User: What surface does this minibinder cover on its target, a FidL-like membrane protein from Pantoea?

Target sequence: MMHKRVWLLGITFFIALAPWIVERVYTLSVISYPYHCESRFGFKYISATGEAAVASEGSMQLTYYQSGNGVGTYVGHLFHLDGQGKVLKKQSIHRAMEFSYQLLPGMLKSTTLTSSRIQGDEISDADAEKYVYPGFKVGHTSFGMIVKINRGGYAAGSSQFPRAMCSTLDK

Starting binder: DPTYYVQLDDKISVDIRYPPYEGIEVSEEWKEELLGYKEELKKAKSDEERQEIWRKVFRLFDDYGLKVDFYNTIPEDN

This is the structural model for those sequences.
């Protein structure tokens, strides 16, 4: 009788924990922290008349810590173009940020905690926030779609229009 | 150096740099599937439908371990 009670308690305890254990094992098998990824992206903003454009292109390297915090570094260029696509002005972009993030079902929510210029940066904060990445504004909250990917990548952008993919730097 | 340019919808174009130069070649079936999603994006009528199509596109990129450069063209109407 005492042996059967111990068995029943053990089985009940395992069954109660099983969903949590399965979720934890699955999570560990998909994501390894710190998670390092690279997202290469650009935006070209064409004026209403089509006579001018402002374009950015570059690479964002992101690190996600298990703590729920992350850091990002962007290196790239901002181009001012005429209506024929001729480069009128080229500026270097070097920006860093710290953010907090939350993994939600099918979604990554992040909020920018700090944003700063790195040596060599040639653009204004307004241009960085408008033409490069809105997350360079402190307090900016964004939602990225998370796609389960065999190699541990994820898609980022608004919940409606993903704008970039962050691909693992780890092999 | 193969670059695969795709206009995925009216507002977004993507210049996909996939790595045959890195020793990975994508099949013709893969290219046809990607173009199929481009047509689905043109026909999509809701943001939920578009999100699902994008999930399929990203899985297609990940299946081959591709690094994809996204270049987005946006009308600036301020």
């Amino acid at each position: 009788m005492m042996h059967k009670r111990v068995w029943l308690l053990g089985i009940t305890f395992f069954i109660a924990l099983a969903p949590w254990i399965v979720e934890r094992v699955y999570t560990l098998s998909v994501i390894s922290y710190p998670y390092h990824c690279e997202s290469r992206f650009g935006f070209k903003y064409i004026s209403a008349t089509g006579e001018a454009a402002v374009a950015s292109e570059g690479s964002m390297q992101l690190t996600y810590y298990q703590s729920g915090n992350g850091v990002g570094t962007y290196v790239g260029h901002l181009f001012h173009l005429d209506g024929q696509g001729k480069v009128l002005k080229k500026q270097s972009i070097h920006r860093a940020m710290e953010f907090s993030y939350q993994l939600l079902p099918g979604m990554l929510k992040s909020t920018t905690l700090t944003s700063s210029r790195i040596q060599g940066d040639e653009i204004s904060d307004a241009d960085a926030e408008k033409y490069v990445y809105p997350g360079f504004k402190v307090g900016h909250t964004s939602f990225g779609m998370i796609v389960k990917i065999n190699r541990g990548g994820y898609a980022a952008g608004s919940s409606q229009f993903p704008r970039a993919m962050c691909s693992t730097l780890d092999k | 150096d193969p670059t695969y340019y795709v206009q995925l919808d009216d507002k977004i174009s993507v210049d996909i740099r996939y790595p045959p130069y890195e020793g990975i070649e994508v099949s013709e079936e893969w290219k046809e599937e990607l173009l199929g999603y481009k047509e689905e994006l043109k026909k999509a009528k809701s943001d939920e439908e578009r999100q699902e199509i994008w999930r399929k596109v990203f899985r297609l990129f990940d299946d081959y371990g591709l690094k994809v450069d996204f270049y987005n063209t946006i009308p600036e109407d301020n």

Reply: It covers the edge of a target strand and a neighboring, largely hydrophobic patch. The 78-residue binder's third strand pairs with the backbone of target R40, G42, K44 and I46. Its second helix lies across target M145, V147, P162 and M165, and its second strand meets target F161. These structures are predictions, and every change in binding is computed from them, not measured.

User: With the starting binder as the reference, what does the mutation R55M do?

Reply: Predicted affinity is lower. Binder R55, in the second helix, rests against target M145 and V147. Methionine might seem suited to those neighbors, but it lacks arginine's charged, hydrogen-bonding tip. The candidate cannot be placed reliably, so its new contacts are unknown.

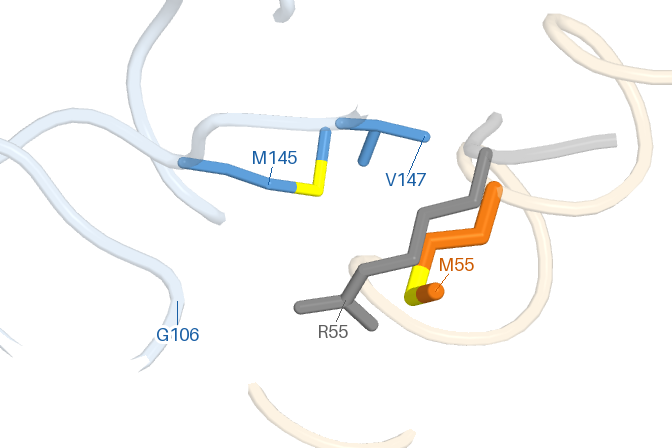
R55M near target G106, M145 and V147, with the old side chain gray, the new one orange and target residues blue. The close-ups each come from a single predicted structure, whose polar contacts are dashed; the discussion ignores those that don't recur across predictions.

User: What about I12F, in the second strand?

Reply: It comes out behind in the prediction. Binder I12 sits against target F161. A bulkier ring may not fit there, though no dependable bound structure is available to confirm that.

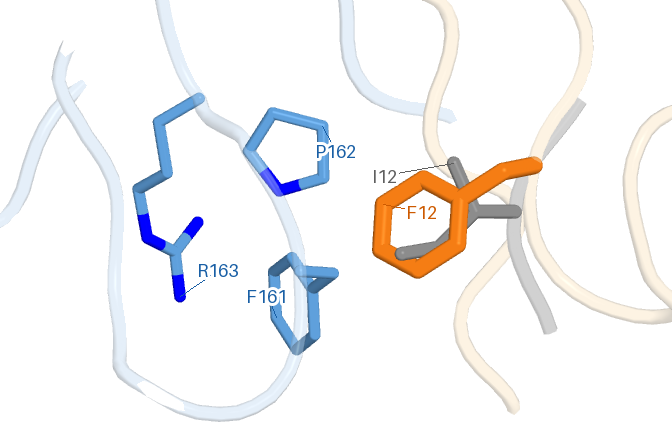
I12F beside target F161, P162 and R163.

User: And R50S, in the second helix?

Reply: This candidate has lower predicted affinity, and its placement is uncertain. Serine removes a long, positive side chain, but binder R50 has no consistent target partner, so the contacts do not explain the loss.

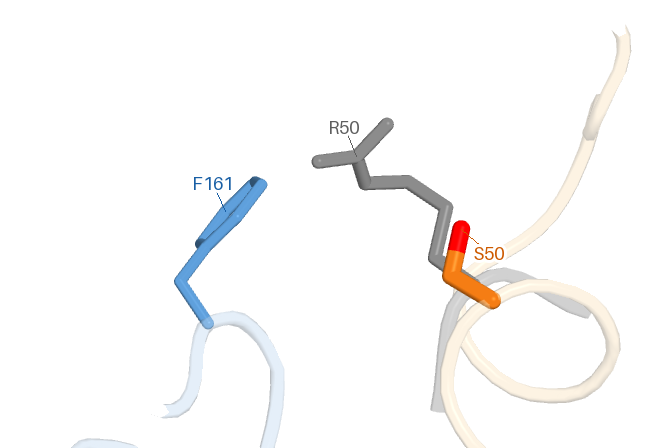
R50S, overlaid on the earlier design's pose, with target F161.

User: How does K67Y fare?

Reply: It falls behind the reference in the prediction. Binder K67, in a loop, only grazes target E38 and S167. Losing a positive charge near a glutamate could matter, but the model leaves the tyrosine's position unresolved.

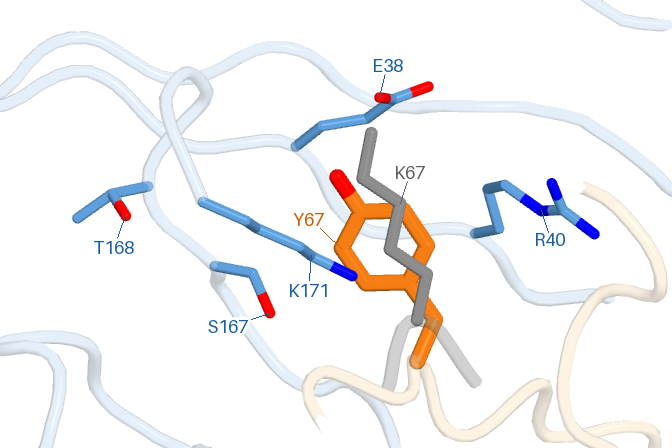
K67Y among target E38, R40, S167, T168 and K171.

User: What happens with Y71F, in the third strand?

Reply: Predicted affinity is about the same. Binder Y71 lies against target G42 and E57, and phenylalanine keeps these neighbors while adding F41. Elsewhere, binder R50 gains a hydrogen bond to the backbone of target S159, and binder D62 settles against target N150, without net benefit. The hydroxyl appears dispensable, but the mutation is not kept.

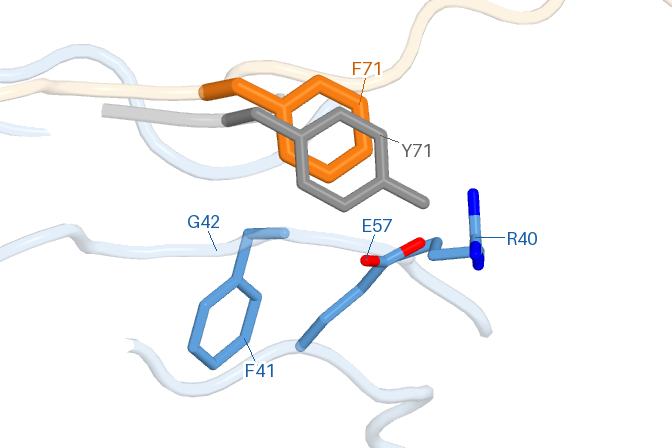
Y71F with target R40, F41, G42 and E57.

User: And next door, F70W?

Reply: Here predicted affinity drops. Binder F70 makes backbone hydrogen bonds with target R40 and G42 while nestling against R163 and A164. The candidate has no trustworthy bound arrangement; tryptophan may be too large for this junction of strand and patch.

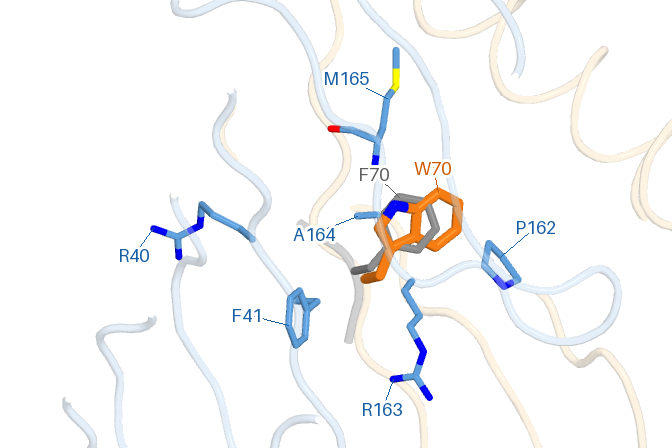
F70W with target R40, F41 and P162 through M165.

User: What does V68Q give?

Reply: It gives lower predicted affinity and no clear binding geometry. Binder V68, in the loop before the third strand, only brushes target R40. That faint contact does not explain why a longer, polar side chain does worse.

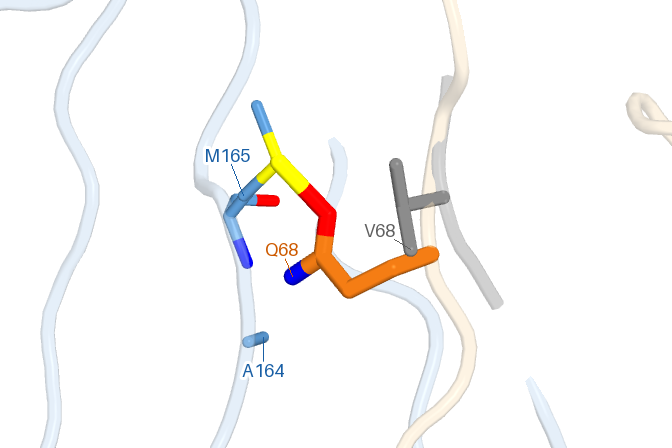
V68Q near target A164 and M165.

User: How about R50S/F58Y?

Reply: The pair comes out behind in the prediction. Binder F58, in the second helix, sits among target V147, A155, P162 and M165, where a hydroxyl could be costly to bury. However, the complex is not reliably modelled, and R50S already loses alone, so the tyrosine's share is unknown.

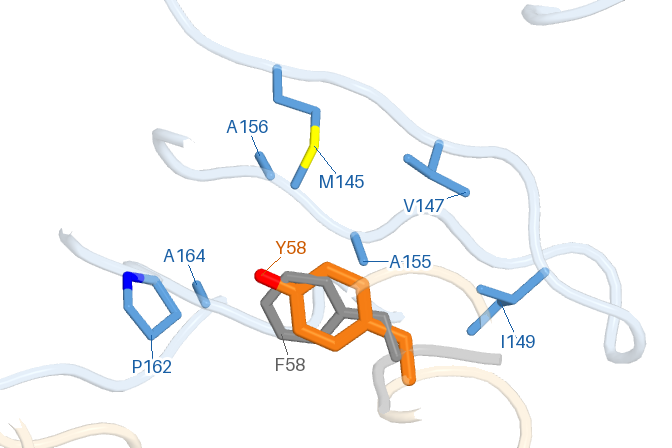
F58Y among target residues including V147, A155 and P162.

User: What is the effect of N72T, in the third strand?

Reply: Predicted affinity is much higher. Like asparagine, binder T72 makes backbone hydrogen bonds with target G42 and K44 and contacts F43, but it also reaches target F161. Threonine's branched side chain favors strands and carries a methyl group, so it plausibly steadies the pairing while fitting against those aromatic rings. This candidate becomes the reference.

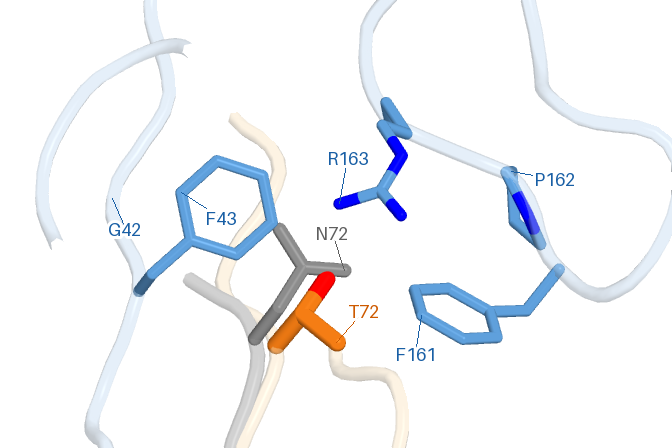
N72T with target G42, F43, F161, P162 and R163.

User: On that background, what does P75I do?

Reply: It comes out ahead in the prediction. Binder P75 skims target Y45 and I46, isoleucine just as lightly meets I46 and S47, and binder E76 loses its hydrogen bond to target Y131. The contacts do not account for the gain, though removing proline may let the third strand end more regularly. The reference now carries N72T/P75I.

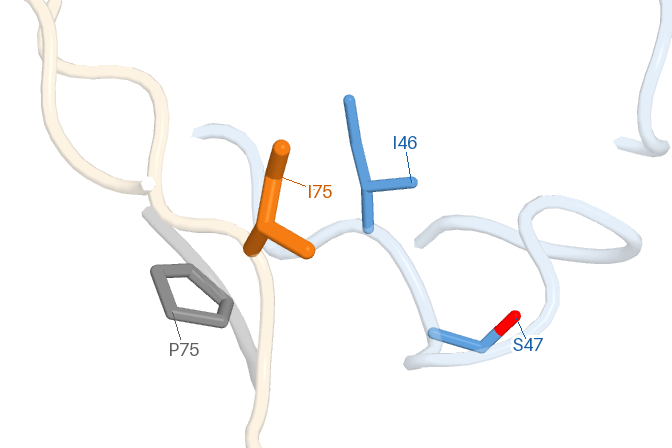
P75I beside target I46 and S47.

User: And D47E/Y71F?

Reply: The prediction puts it roughly level with the reference. In the second helix, binder residue 47 trades contact with target Q160 for contact and a hydrogen bond with S159. Either ring at binder position 71 covers target G42, while binder R55 loses a hydrogen bond to the backbone of target I146. These shifts may offset each other, and neither mutation is retained.

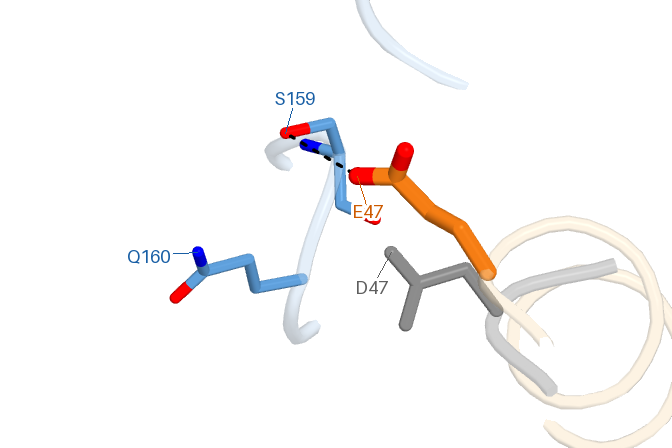
D47E near target S159 and Q160.

User: What about L8D, in the first strand?

Reply: Predicted affinity is far lower. Binder L8 leans on target F161, whereas aspartate finds no lasting partner. Binder R55 also loses its hydrogen bonds to the backbone of target G106 and I146, and binder F58 leaves target V147. A charge at this hydrophobic position seems to disturb how the helix is seated too.

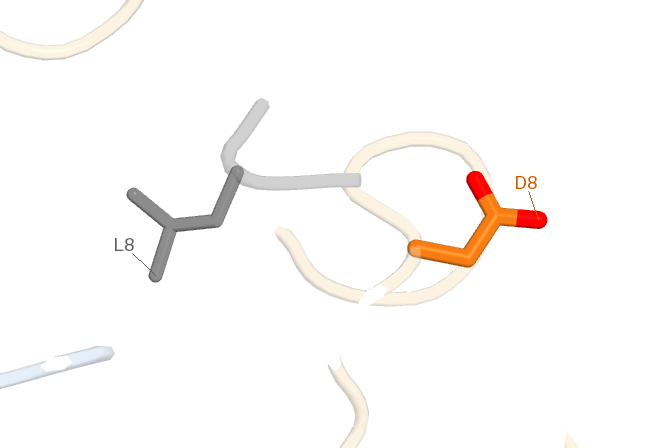
L8D, with the old binder overlaid on the new pose and no target residue near enough to draw.

User: How does Y71D/T72I compare?

Reply: It trails the reference in the prediction. Binder I72 keeps threonine's contacts, but D71 hardly reaches target G42, which the ring covers in the reference. Target R40 loses its salt bridge with binder D69 and its backbone pairing with binder F70, and binder R55 loses its bond to target I146. Aspartate, a poor strand former, may loosen the pairing, though neither mutation is tested alone.

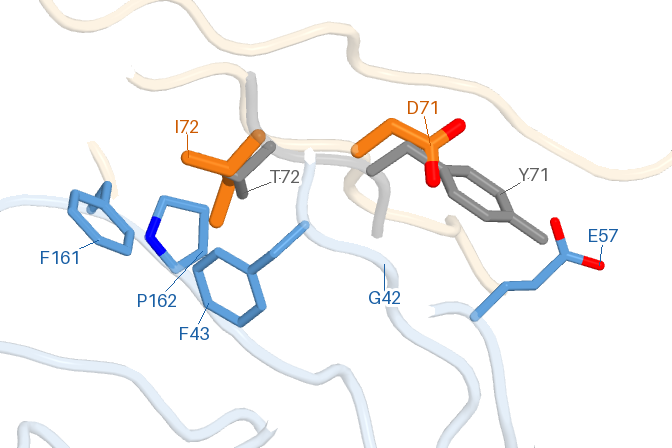
Y71D/T72I with target G42, F43, E57, F161 and P162.

User: What comes of F61L/G65N?

Reply: Predicted affinity goes down. In the binder's second helix, leucine meets target M165 more fully than F61 does. In the following loop, binder N65 contacts and hydrogen-bonds to target R151, where glycine has no steady partner. Added contacts do not explain a loss; the cost may lie in the binder's own fold.

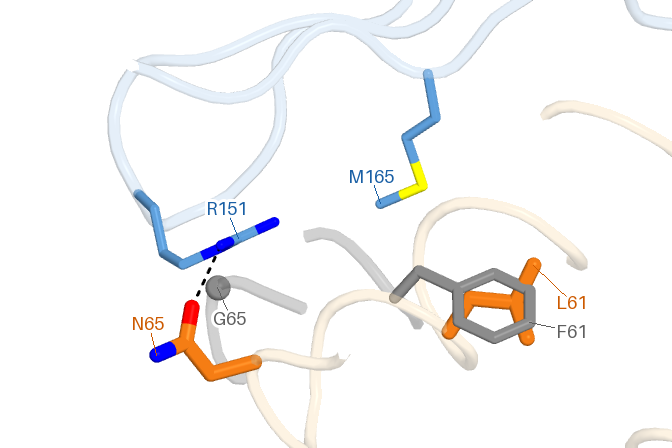
F61L/G65N near target R151 and M165.

User: What does F70E do in the third strand?

Reply: It comes out far behind in the prediction. In the reference, binder F70 lies against target P162, R163, A164 and M165. Glutamate preserves the strand pairing and hydrogen-bonds to the backbone of target A164, but it packs only against P162. Binder R55 loses its bonds to target G106 and I146, and binder F58 parts from target V147. Together with F70W, this suggests that the site suits a hydrophobic side chain about the size of phenylalanine.

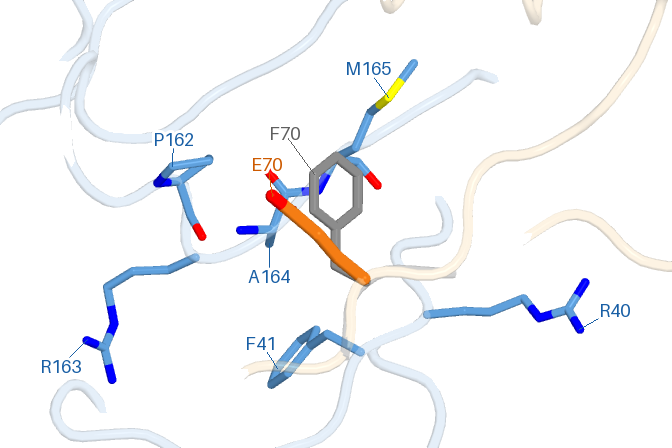
F70E with target R40, F41 and P162 through M165.

User: And F58M/D62S, both in the second helix?

Reply: This candidate has higher predicted affinity. Binder M58 keeps target P162 and M165 but gives up the ring's contacts with M145, V147 and A155. Binder D62 rests on target M165, while serine only skirts V147, K148 and M165. Binder Q51 and W54 also lose touch with target M145. A flexible methionine may fit more easily, or removing a charge beside a hydrophobic patch may help. The effects cannot be separated, and both mutations join the reference.

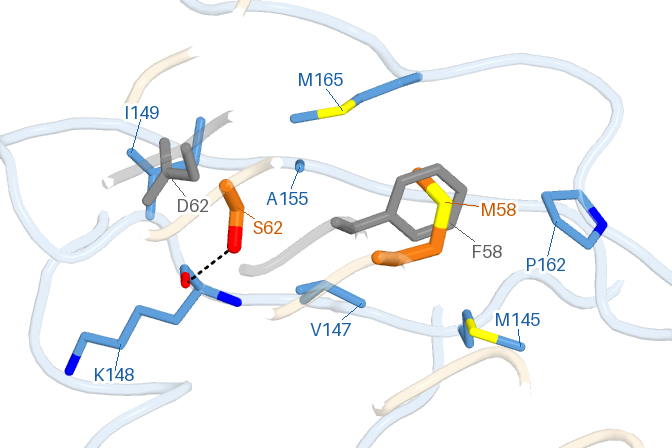
F58M/D62S among target residues including M145, V147, K148, P162 and M165.

User: How does D63E/E76A fare?

Reply: Predicted affinity is lower. Binder E76, in the loop after the third strand, rests on target Y45 and forms a salt bridge with target K130. Alanine loses both, though it keeps the backbone pairing with target I46 and meets S47. In the second helix, binder D63 has no regular partner, and glutamate only grazes target K148. Binder W54, F70 and I75 gain contacts with target M145, F41 and I46, respectively, without making up the difference. The missing salt bridge is a plausible cause, but neither mutation is isolated.

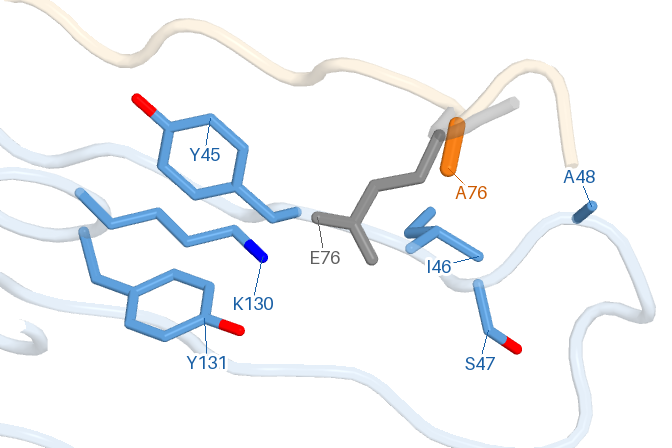
E76A with target Y45 through A48, K130 and Y131.

User: Which design comes out best overall?

Reply: It is the candidate carrying F58M/D62S/N72T/P75I. Its predicted affinity is far higher than the starting binder's, and its interface is modelled with confidence.

Final binder: DPTYYVQLDDKISVDIRYPPYEGIEVSEEWKEELLGYKEELKKAKSDEERQEIWRKVMRLFSDYGLKVDFYTTIIEDN

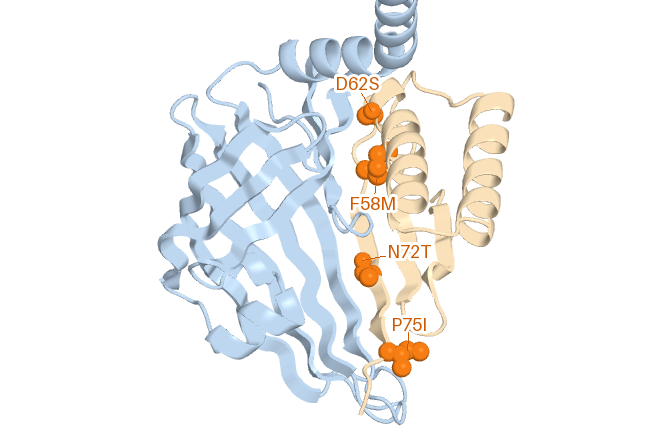
The whole final complex, with the target pale blue, the binder pale orange and the side chains of F58M/D62S/N72T/P75I as orange spheres.

User: What does this target want from a binder?

Reply: The predictions favor a binder strand paired along target R40 to I46, with phenylalanine at binder position 70, an aromatic ring at 71, threonine at 72 and isoleucine rather than proline at 75. Acidic binder residues D69 and E76 flank that pairing with salt bridges to target R40 and K130.

Beside the strand, they favor hydrophobic cover for target F161, P162 and M165, supplied by binder L8, I12, V14, W54, M58 and V68. Binder R55 adds hydrogen bonds to the target backbone, and methionine at 58 with serine at 62 is favored as a pair.

They weigh most heavily against a negative charge at binder position 8 or 70. They also disfavor bulkier rings at 12 or 70, glutamine at 68, and the tested replacements of binder R50, R55 and K67. Extra contacts alone do not ensure higher predicted affinity; each side chain's size and chemistry appear to matter more.